# Minibinder mutations against a bacterial deaminase

The target is a bacterial CMP/dCMP-type deaminase domain-containing protein.

Target sequence: MSKIGEREPIESVLMKFALLLSTRSTCERLNVGCIITSNDFQRVYSYGYNGNAKGFENKCDSNETGKCGCIHAEANALIKCSIVDAQKVILITQSPCKMCAKMIVNSGASRVYYFSNYRLDEGLQILSRGNILTSKIDL

Starting binder: GAEYTFDPDNMPGDLDALEAAHREWREAERAGRDSRELKRRYFELLDQFLDAVDEAFRRAREAEQ

Predicted starting complex, target first:
């Protein structure tokens, strides 16, 4: 908690939740958590972490790069999000890869918060081109 | 209708306790201490927290019907 008398910003609280959520991931390469909310943070629409398809083994399909088979946290959260036409905020523990950034653009997100950078910044560039505000959260 | 809110005073569970359990587990791991019980405790608390979140989602859907 922050100092007595000061409220911790809600987006920081949500990012802490996303970080804890990511620990449920069994992916050997990367553990990511994602939370989707209304623009004012008053409603949480969905959450997700990266993992294999429901009912499959909780591990990567292969150790080979690019063949893990795990569904990204953003994709899992978006699939469960019933809010299609309203603007939304997406909080992700790691900045998105190129494919997920394109999915986020198509989702109608207004803003993305992220905690750490993916090694390639193409996702952030795609979000910018899609007119989505991005903010890195320091905890 | 009932809406889920992430105000720190209205969290569906005890996020601070969960964070503390996570930190204790990771500190033990980093220090090379036996962390197996701490890990089990952390994931028990995480599962309890996520159950509360899922329940809040369910209640919100019912309120909209």
């Amino acid at each position: 908690m922050s100092k007595i008398g000061e409220r911790e910003p809600i987006e920081s609280v949500l990012m802490k939740f996303a970080l804890l959520l990511s620990t449920r991931s069994t992916c050997e390469r990367l553990n990511v958590g994602c939370i989707i909310t209304s623009n004012d943070f008053q409603r949480v629409y969905s959450y997700g972490y990266n993992g294999n398809a429901k009912g499959f083994e909780n591990k990567c399909d292969s150790n080979e790069t690019g063949k893990c088979g795990c569904i990204h946290a953003e994709a899992n959260a978006l699939i469960k999000c019933s809010i299609v036409d309203a603007q939304k905020v997406i909080l992700i523990t790691q900045s998105p890869c190129k494919m997920c950034a394109k999915m986020i653009v198509n989702s109608g997100a207004s803003r993305v918060y992220y905690f750490s950078n993916y090694r390639l910044d193409e996702g952030l560039q795609i979000l910018s081109r899609g007119n989505i505000l991005t903010s890195k959260i320091d905890l | 209708g009932a809406e889920y809110t992430f105000d720190p005073d209205n969290m569906p569970g005890d996020l601070d306790a969960l964070e503390a359990a996570h930190r204790e587990w990771r500190e033990a791991e980093r220090a090379g201490r036996d962390s197996r019980e701490l890990k089990r405790r952390y994931f028990e608390l995480l599962d309890q927290f996520l159950d509360a979140v899922d329940e809040a989602f369910r209640r919100a859907r019912e309120a909209e019907q």

Every structure and binding change described here is a computed prediction, not a measurement.

## The binder's N-terminal loop and first helix

Would the binder hold the target more firmly with Y4E, T5S and L15F? In the starting design, our initial reference, loop residues Y4 and T5 only graze the target, while L15 in the first helix rests on target L20.

Prediction: Yes, more firmly. F15 reaches target V13, K16 and F17 as well as L20, and S5 packs against target R43 and Y45, though E4 stays peripheral. The larger ring plausibly covers more of the target's hydrophobic helix face, but the credit is shared. This candidate becomes the reference, the best design so far, on which new mutations are made.

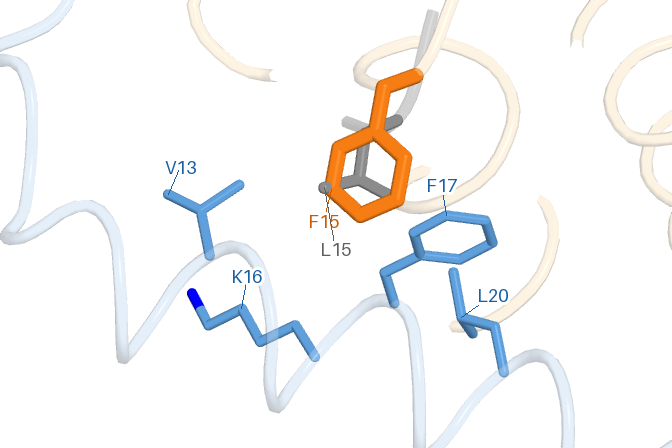
L15F beside target V13, K16, F17 and L20, with the old side chain gray, the new one orange and target residues blue. Only one of the repeated predictions is pictured each time, with dashes for its possible hydrogen bonds; some don't hold up in repeat predictions, and the text doesn't count them.

## The second helix and its neighbors

Are R26K, F43I and L50E a good or bad idea for binding? Binder R26 brushes target T23. In the second helix, F43 lies on target T23 and R24, and L50 on target F17, L21 and Y47.

Prediction: A bad idea; binding drops sharply. K26 and I43 make no lasting contact. E50 gains a salt bridge to target R24 and a hydrogen bond to Y47 but leaves F17 and L21. Polar bonds probably cannot repay the lost hydrophobic packing. The reference stays.

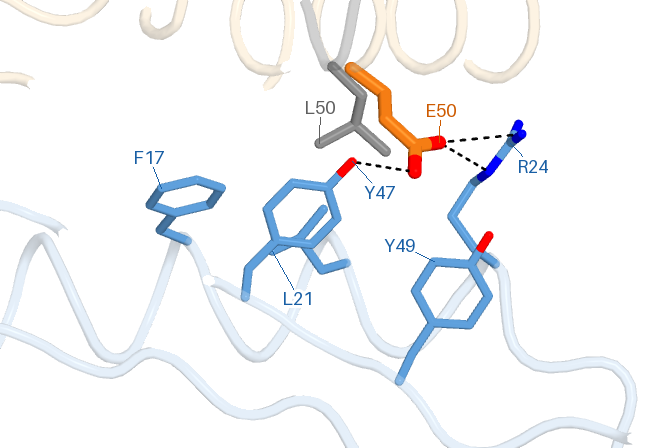
L50E with target F17, L21, R24, Y47 and Y49.

Is there any binding benefit from S5K, P8L and L50A? Binder S5 meets target R43 and Y45, P8 nestles among target I10, L14 and F41 through V44, and L50 covers the patch around target F17.

Prediction: None; the set is a major liability and is dropped. No reliable pose emerges, so explanations are tentative: alanine may underfill the patch, leucine may crowd the proline's niche, and lysine may repel target R43.

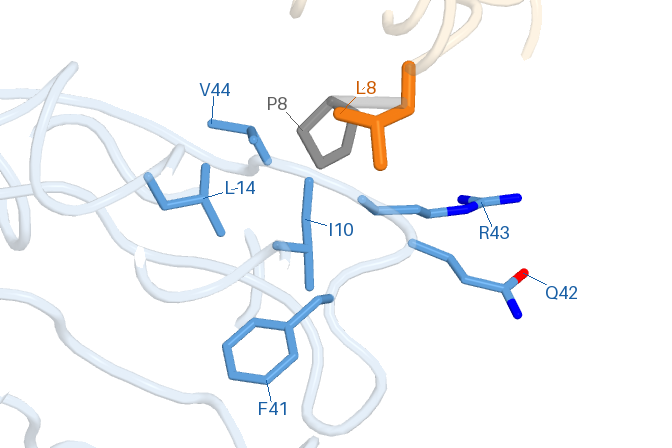
P8L, overlaid on the reference pose, with target I10, L14 and F41 through V44.

Can we make E3G, E4V, F15M and D47E without losing binding? Binder E3 pairs with target R43 and touches I83, E4 is peripheral, F15 spans target V13 to L20, and D47 pairs with target R24.

Prediction: No, binding likely drops, so the reference holds. M15 and E47 keep their predecessors' partners. G3 and V4 form backbone hydrogen bonds to target R43 and V44, while binder F6 switches its backbone bond from target V44 to Q42. This loop rearrangement may be the cost, as may losing the ring at 15.

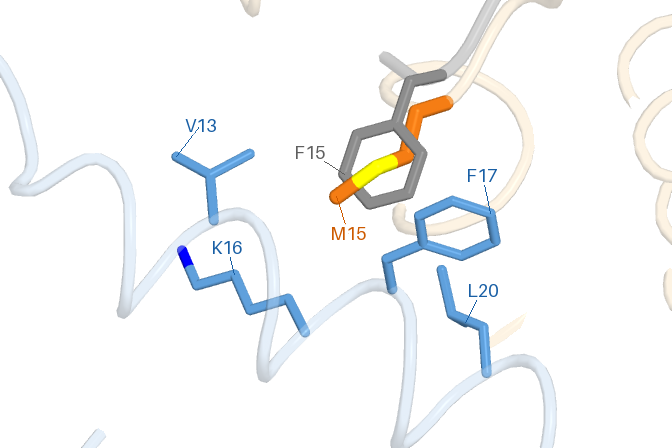
F15M with target V13, K16, F17 and L20.

## The target's strand

Is binding impaired by E3Q, F43L, F49V and F57Y? Binder E3 pairs with target R43, F43 lies on target T23 and R24, F49 touches target F17, and F57 stretches along target V44 through Y47.

Prediction: Yes, severely, and the candidate is discarded. The binder shifts. Y57 hydrogen-bonds to target S82 but keeps only Y45 of its old partners. Q3 and L43 barely reach the target, though V49 still meets F17. Thinner packing at several sites probably outweighs the new bond.

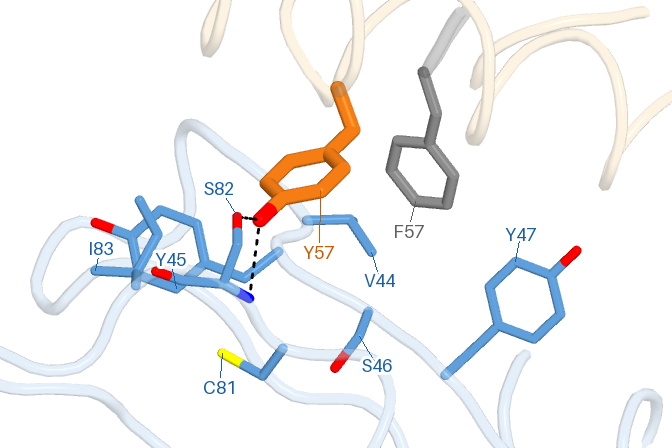
F57Y with target V44 through Y47 and C81 through I83.

Would the binder grip more firmly with E3L, F43Y and F57W? These replace the salt bridge to target R43 and the rings lying on target T23 and R24 and along V44 through Y47.

Prediction: No, far less firmly, so we keep the reference. Y43 retains its packing and bonds to the backbone of target T23, but L3 hardly touches R43. W57 bonds to the backbone of target Y45 and packs only there, while binder F6 loses its bond to target V44. The bulkier ring may unsettle the neighboring loop.

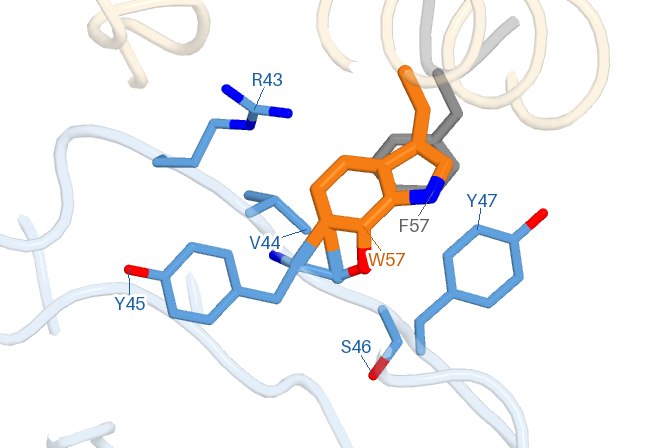
F57W with target R43 through Y47.

## The hydrophobic face

Good or bad idea for binding: S5D, F15L, L50H and F57E? Binder S5 sits against target R43 and Y45, while F15, L50 and F57 together cover a surface running from target V13 and L20 across F17 to Y47.

Prediction: Bad; binding falls steeply, and nothing is kept. The model cannot place the binder with confidence. Shrinking one hydrophobic anchor and making two others polar is a likely cause.

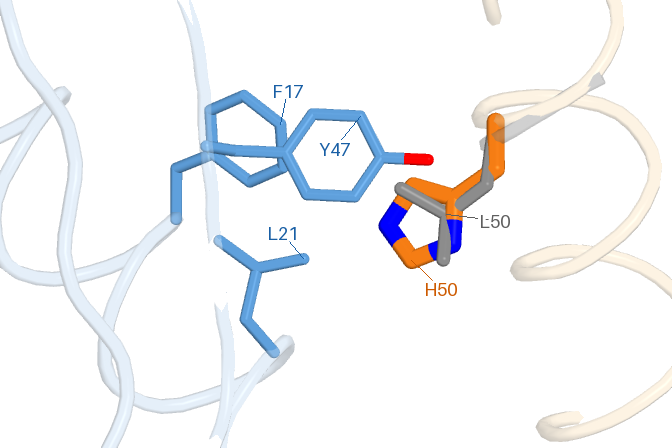
L50H, overlaid on the reference pose, with target F17, L21 and Y47.

Does binding gain anything from S5L, Y42T, L46I and F49H? Binder Y42 packs on target L20 and T23, hydrogen-bonding to the former's backbone and to the latter. S5, L46 and F49 touch target R43 and Y45, R24, and F17, respectively.

Prediction: No, it suffers greatly, leaving the reference in place. No dependable pose appears. Threonine is probably too short to replace the tyrosine's bonds, and it and isoleucine both suit helices poorly, but no single cause is isolated.

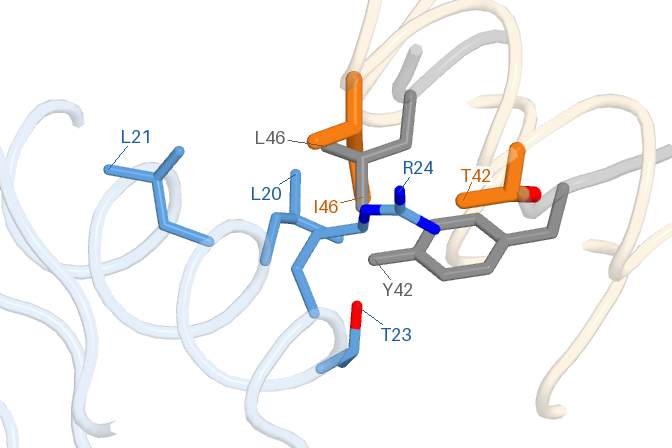
L46I and Y42T with target L20, L21, T23 and R24.

## The edges of the interface

Can we introduce E3P, E4P, E19L and Q48E without sacrificing binding? Binder E3 and E19 form salt bridges with target R43 and K16. E4 skims the target, and Q48 has no regular partner.

Prediction: Yes, binding should improve, and this becomes the reference. P3 packs against target Y45 and I83, and L19 against target K16 and L20. P4 still only skims, and E48 stays free. Prolines may stiffen the loop while leucine extends the hydrophobic face. In this combination, both salt bridges are expendable.

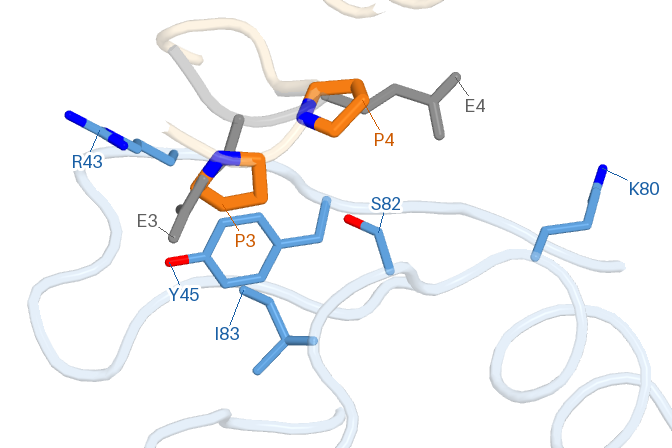
E3P and E4P with target R43, Y45, K80, S82 and I83.

Do R26E, F43E, L46Q and L50I impair binding? Binder R26 brushes target T23, F43 packs on it, L46 lies against target R24, and L50 contacts target F17, L21 and Y47.

Prediction: Yes, heavily, so these mutations are left behind. Neither glutamate finds a partner. Q46 hydrogen-bonds to target L20, T23 and R24, while I50 touches L21 and R24 but loses F17 and Y47. Again, extra hydrogen bonds seem a poor trade for packing, and even leucine's isomer fits differently.

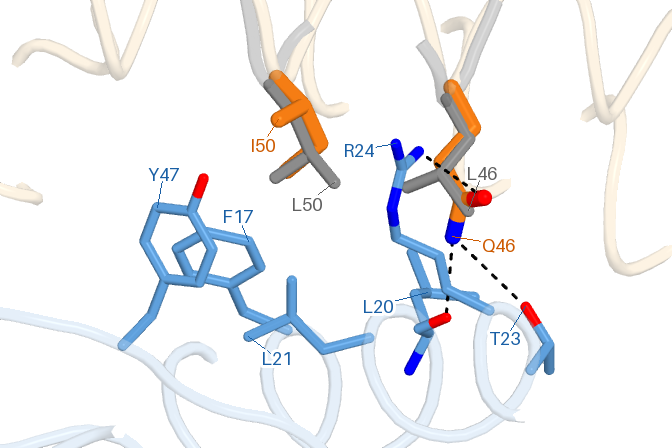
L50I and L46Q with target F17, L20, L21, T23, R24 and Y47.

## Around the binder's loop

With P8V, L46V and D47Y, would the binder hold on more firmly? Binder P8 occupies its niche between target I10 and V44, while L46 and D47 meet target R24 through packing and charge, respectively.

Prediction: No, much less firmly; the reference stands. No trustworthy pose is found. Weakening both contacts with target R24 could explain this, as could a branched side chain in the niche.

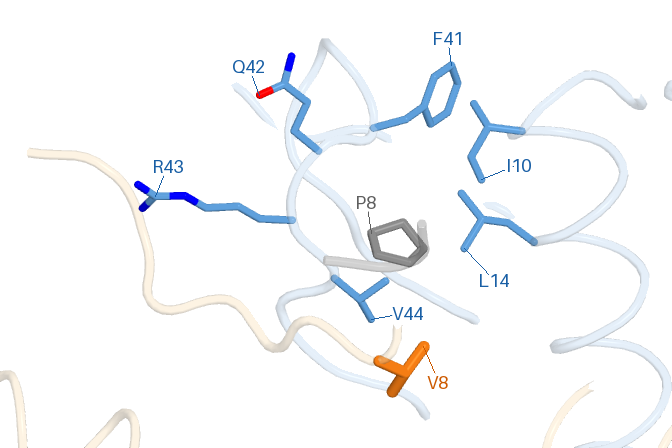
P8V, overlaid on the reference pose, with target I10, L14 and F41 through V44.

Are D9N, M11F and E27D good or bad for binding? Binder D9 forms a salt bridge with target R7, M11 grazes target V13 and F17, and E27 has no consistent contact.

Prediction: Neither, really. Binding holds steady and the reference is unchanged. N9 gives up the salt bridge, F11 settles onto target V13 and F17, and D27 remains unengaged. The loss and gain may cancel, or both may be minor.

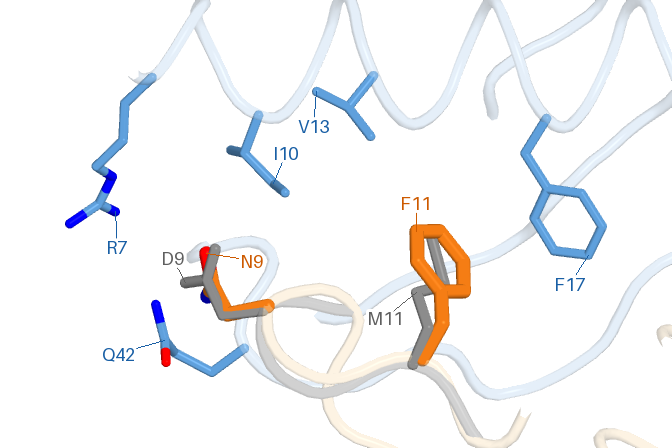
M11F and D9N with target R7, I10, V13, F17 and Q42.

Is any binding benefit on offer from P8A, D9N and N10E? Binder P8 fills the niche by target I10 and Q42, D9 pairs with target R7, and N10 has no steady partner.

Prediction: No benefit, no harm, and no new reference. A8 packs only on target I10 and Q42 but adds a backbone bond to Q42. N9 also bonds to target Q42, S5 bonds to target R43, and E10 stays free. These bonds may compensate, suggesting that a small residue can stand in for proline.

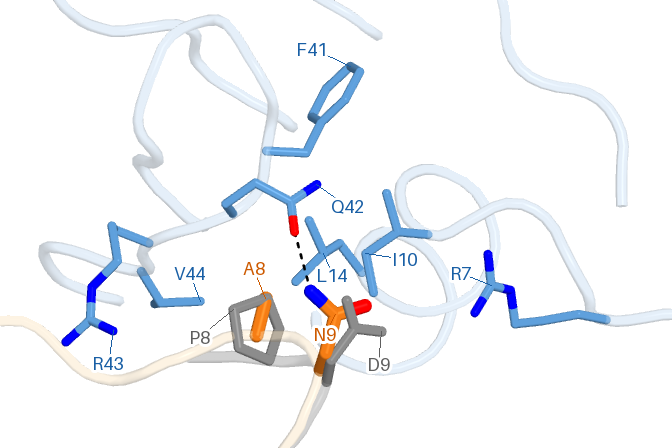
P8A and D9N with target R7, I10, L14 and F41 through V44.

## The loop and helices together

Can we adopt D7G, M11F, D47V and F57W without worrying about binding? Binder D7 and M11 lightly touch target Q42 and the V13/F17 pair, D47 pairs with target R24, and F57 lines target V44 through Y47.

Prediction: No, binding likely plunges, and we pass on them. G7 makes only glancing contacts, F11 packs on target F17, and V47 loses the salt bridge. W57 keeps all four partners and bonds to the backbone of target V44, yet binder S5 and P8 lose contacts. The missing charge or a disturbed loop is a likelier cause than M11F, which was tolerated earlier.

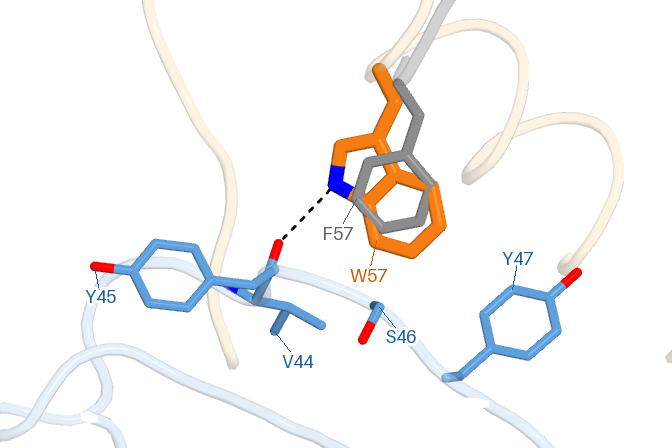
F57W with target V44 through Y47.

Is binding harmed by F6L, Y42F and D47Y? Binder F6 packs on target V44 and shares a backbone bond with it, Y42 bonds to target L20 and T23, and D47 pairs with target R24.

Prediction: Yes, badly; the reference remains. The binder moves, and none of the three new residues keeps a stable contact. Removing the tyrosine hydroxyl and aspartate charge probably frees the second helix just as the loop loses its hold.

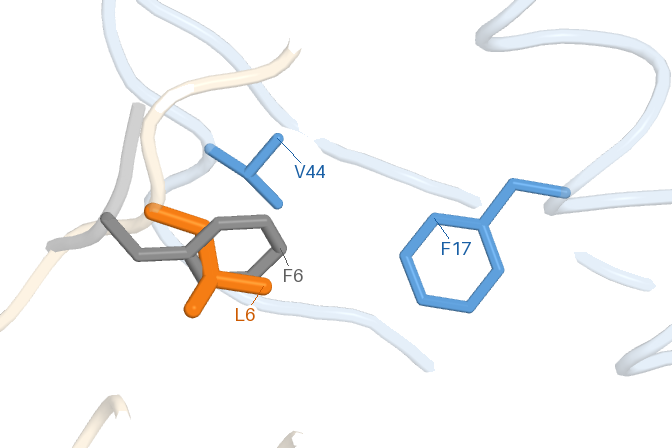
F6L with target F17 and V44.

Would P4Y, S5D, F15L and E24A tighten the binder's hold? Binder P4 skims target V44, Y45 and S82, S5 meets target R43 and Y45, and F15 covers target V13, K16, F17 and L20. E24 has no lasting contact.

Prediction: No, they loosen it greatly and are set aside. D5 gains a salt bridge to target R43, but L15 only brushes V13 and L20, Y4 grazes Q42, and A24 stays clear. Binder F6 also loses its backbone bond to target V44. The result fits a preference for phenylalanine at 15 without isolating it.

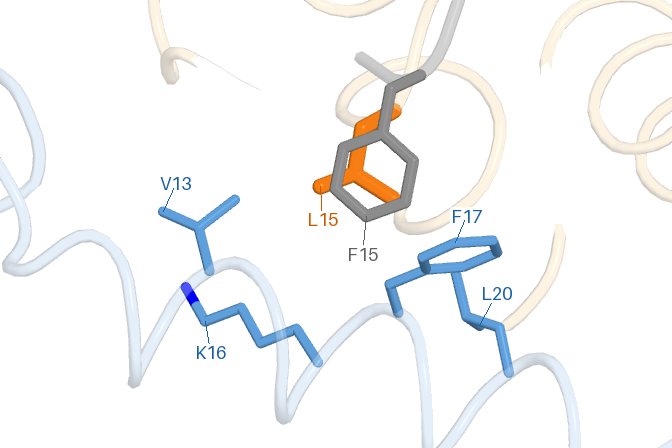
F15L with target V13, K16, F17 and L20.

What about P8W, D47W and V53M: good or bad for binding? Binder P8 sits among target I10, L14 and F41 through V44, D47 pairs with target R24, and V53 rests on target Y47.

Prediction: Bad; binding declines sharply, so the reference is retained. W8 touches only target I10, W47 scarcely reaches R24, and M53 packs on F17 instead of Y47. Tryptophan seems too large for the niche and cannot replace a salt bridge.

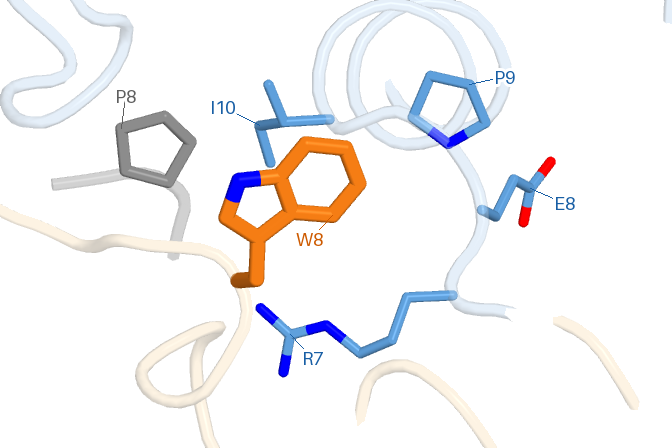
P8W, with the old binder overlaid on the new pose, beside target R7, E8, P9 and I10.

## What this target asks of a binder

The best design comes from the ninth candidate and carries E3P, Y4P, T5S, L15F, E19L and Q48E. It is predicted to bind far better than the start, with a confidently modelled interface.

Final binder: GAPPSFDPDNMPGDFDALLAAHREWREAERAGRDSRELKRRYFELLDEFLDAVDEAFRRAREAEQ

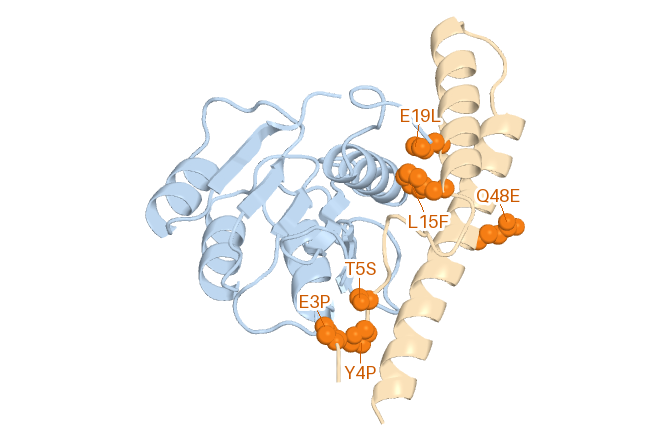
The final complex, with the target pale blue, the binder pale orange and side chains that differ from the start as orange spheres.

Because mutations came in groups, each preference is an inference. The predictions favor a broad hydrophobic face on the binder: F15 and L19 over the target's helix around K16 and L20, F49 on target F17, L50 among target F17, L21 and Y47, and V53 and F57 along the target's strand. F43 and L46 extend that face to target T23 and R24.

They also favor a few polar anchors on the binder: Y42 bonding to target L20 and T23, an acid at 47 facing target R24, and D54, never varied, bonding to target Y47. In the binder's loop, they favor prolines at 3 and 4, serine at 5, F6 against target V44, and proline or alanine at 8. Binder positions 9 to 11 appear more forgiving.

The predictions argue against bulk at binder position 8, larger rings at 57, replacing L50, removing the acid at 47, and trading broad hydrophobic packing for new hydrogen bonds or salt bridges.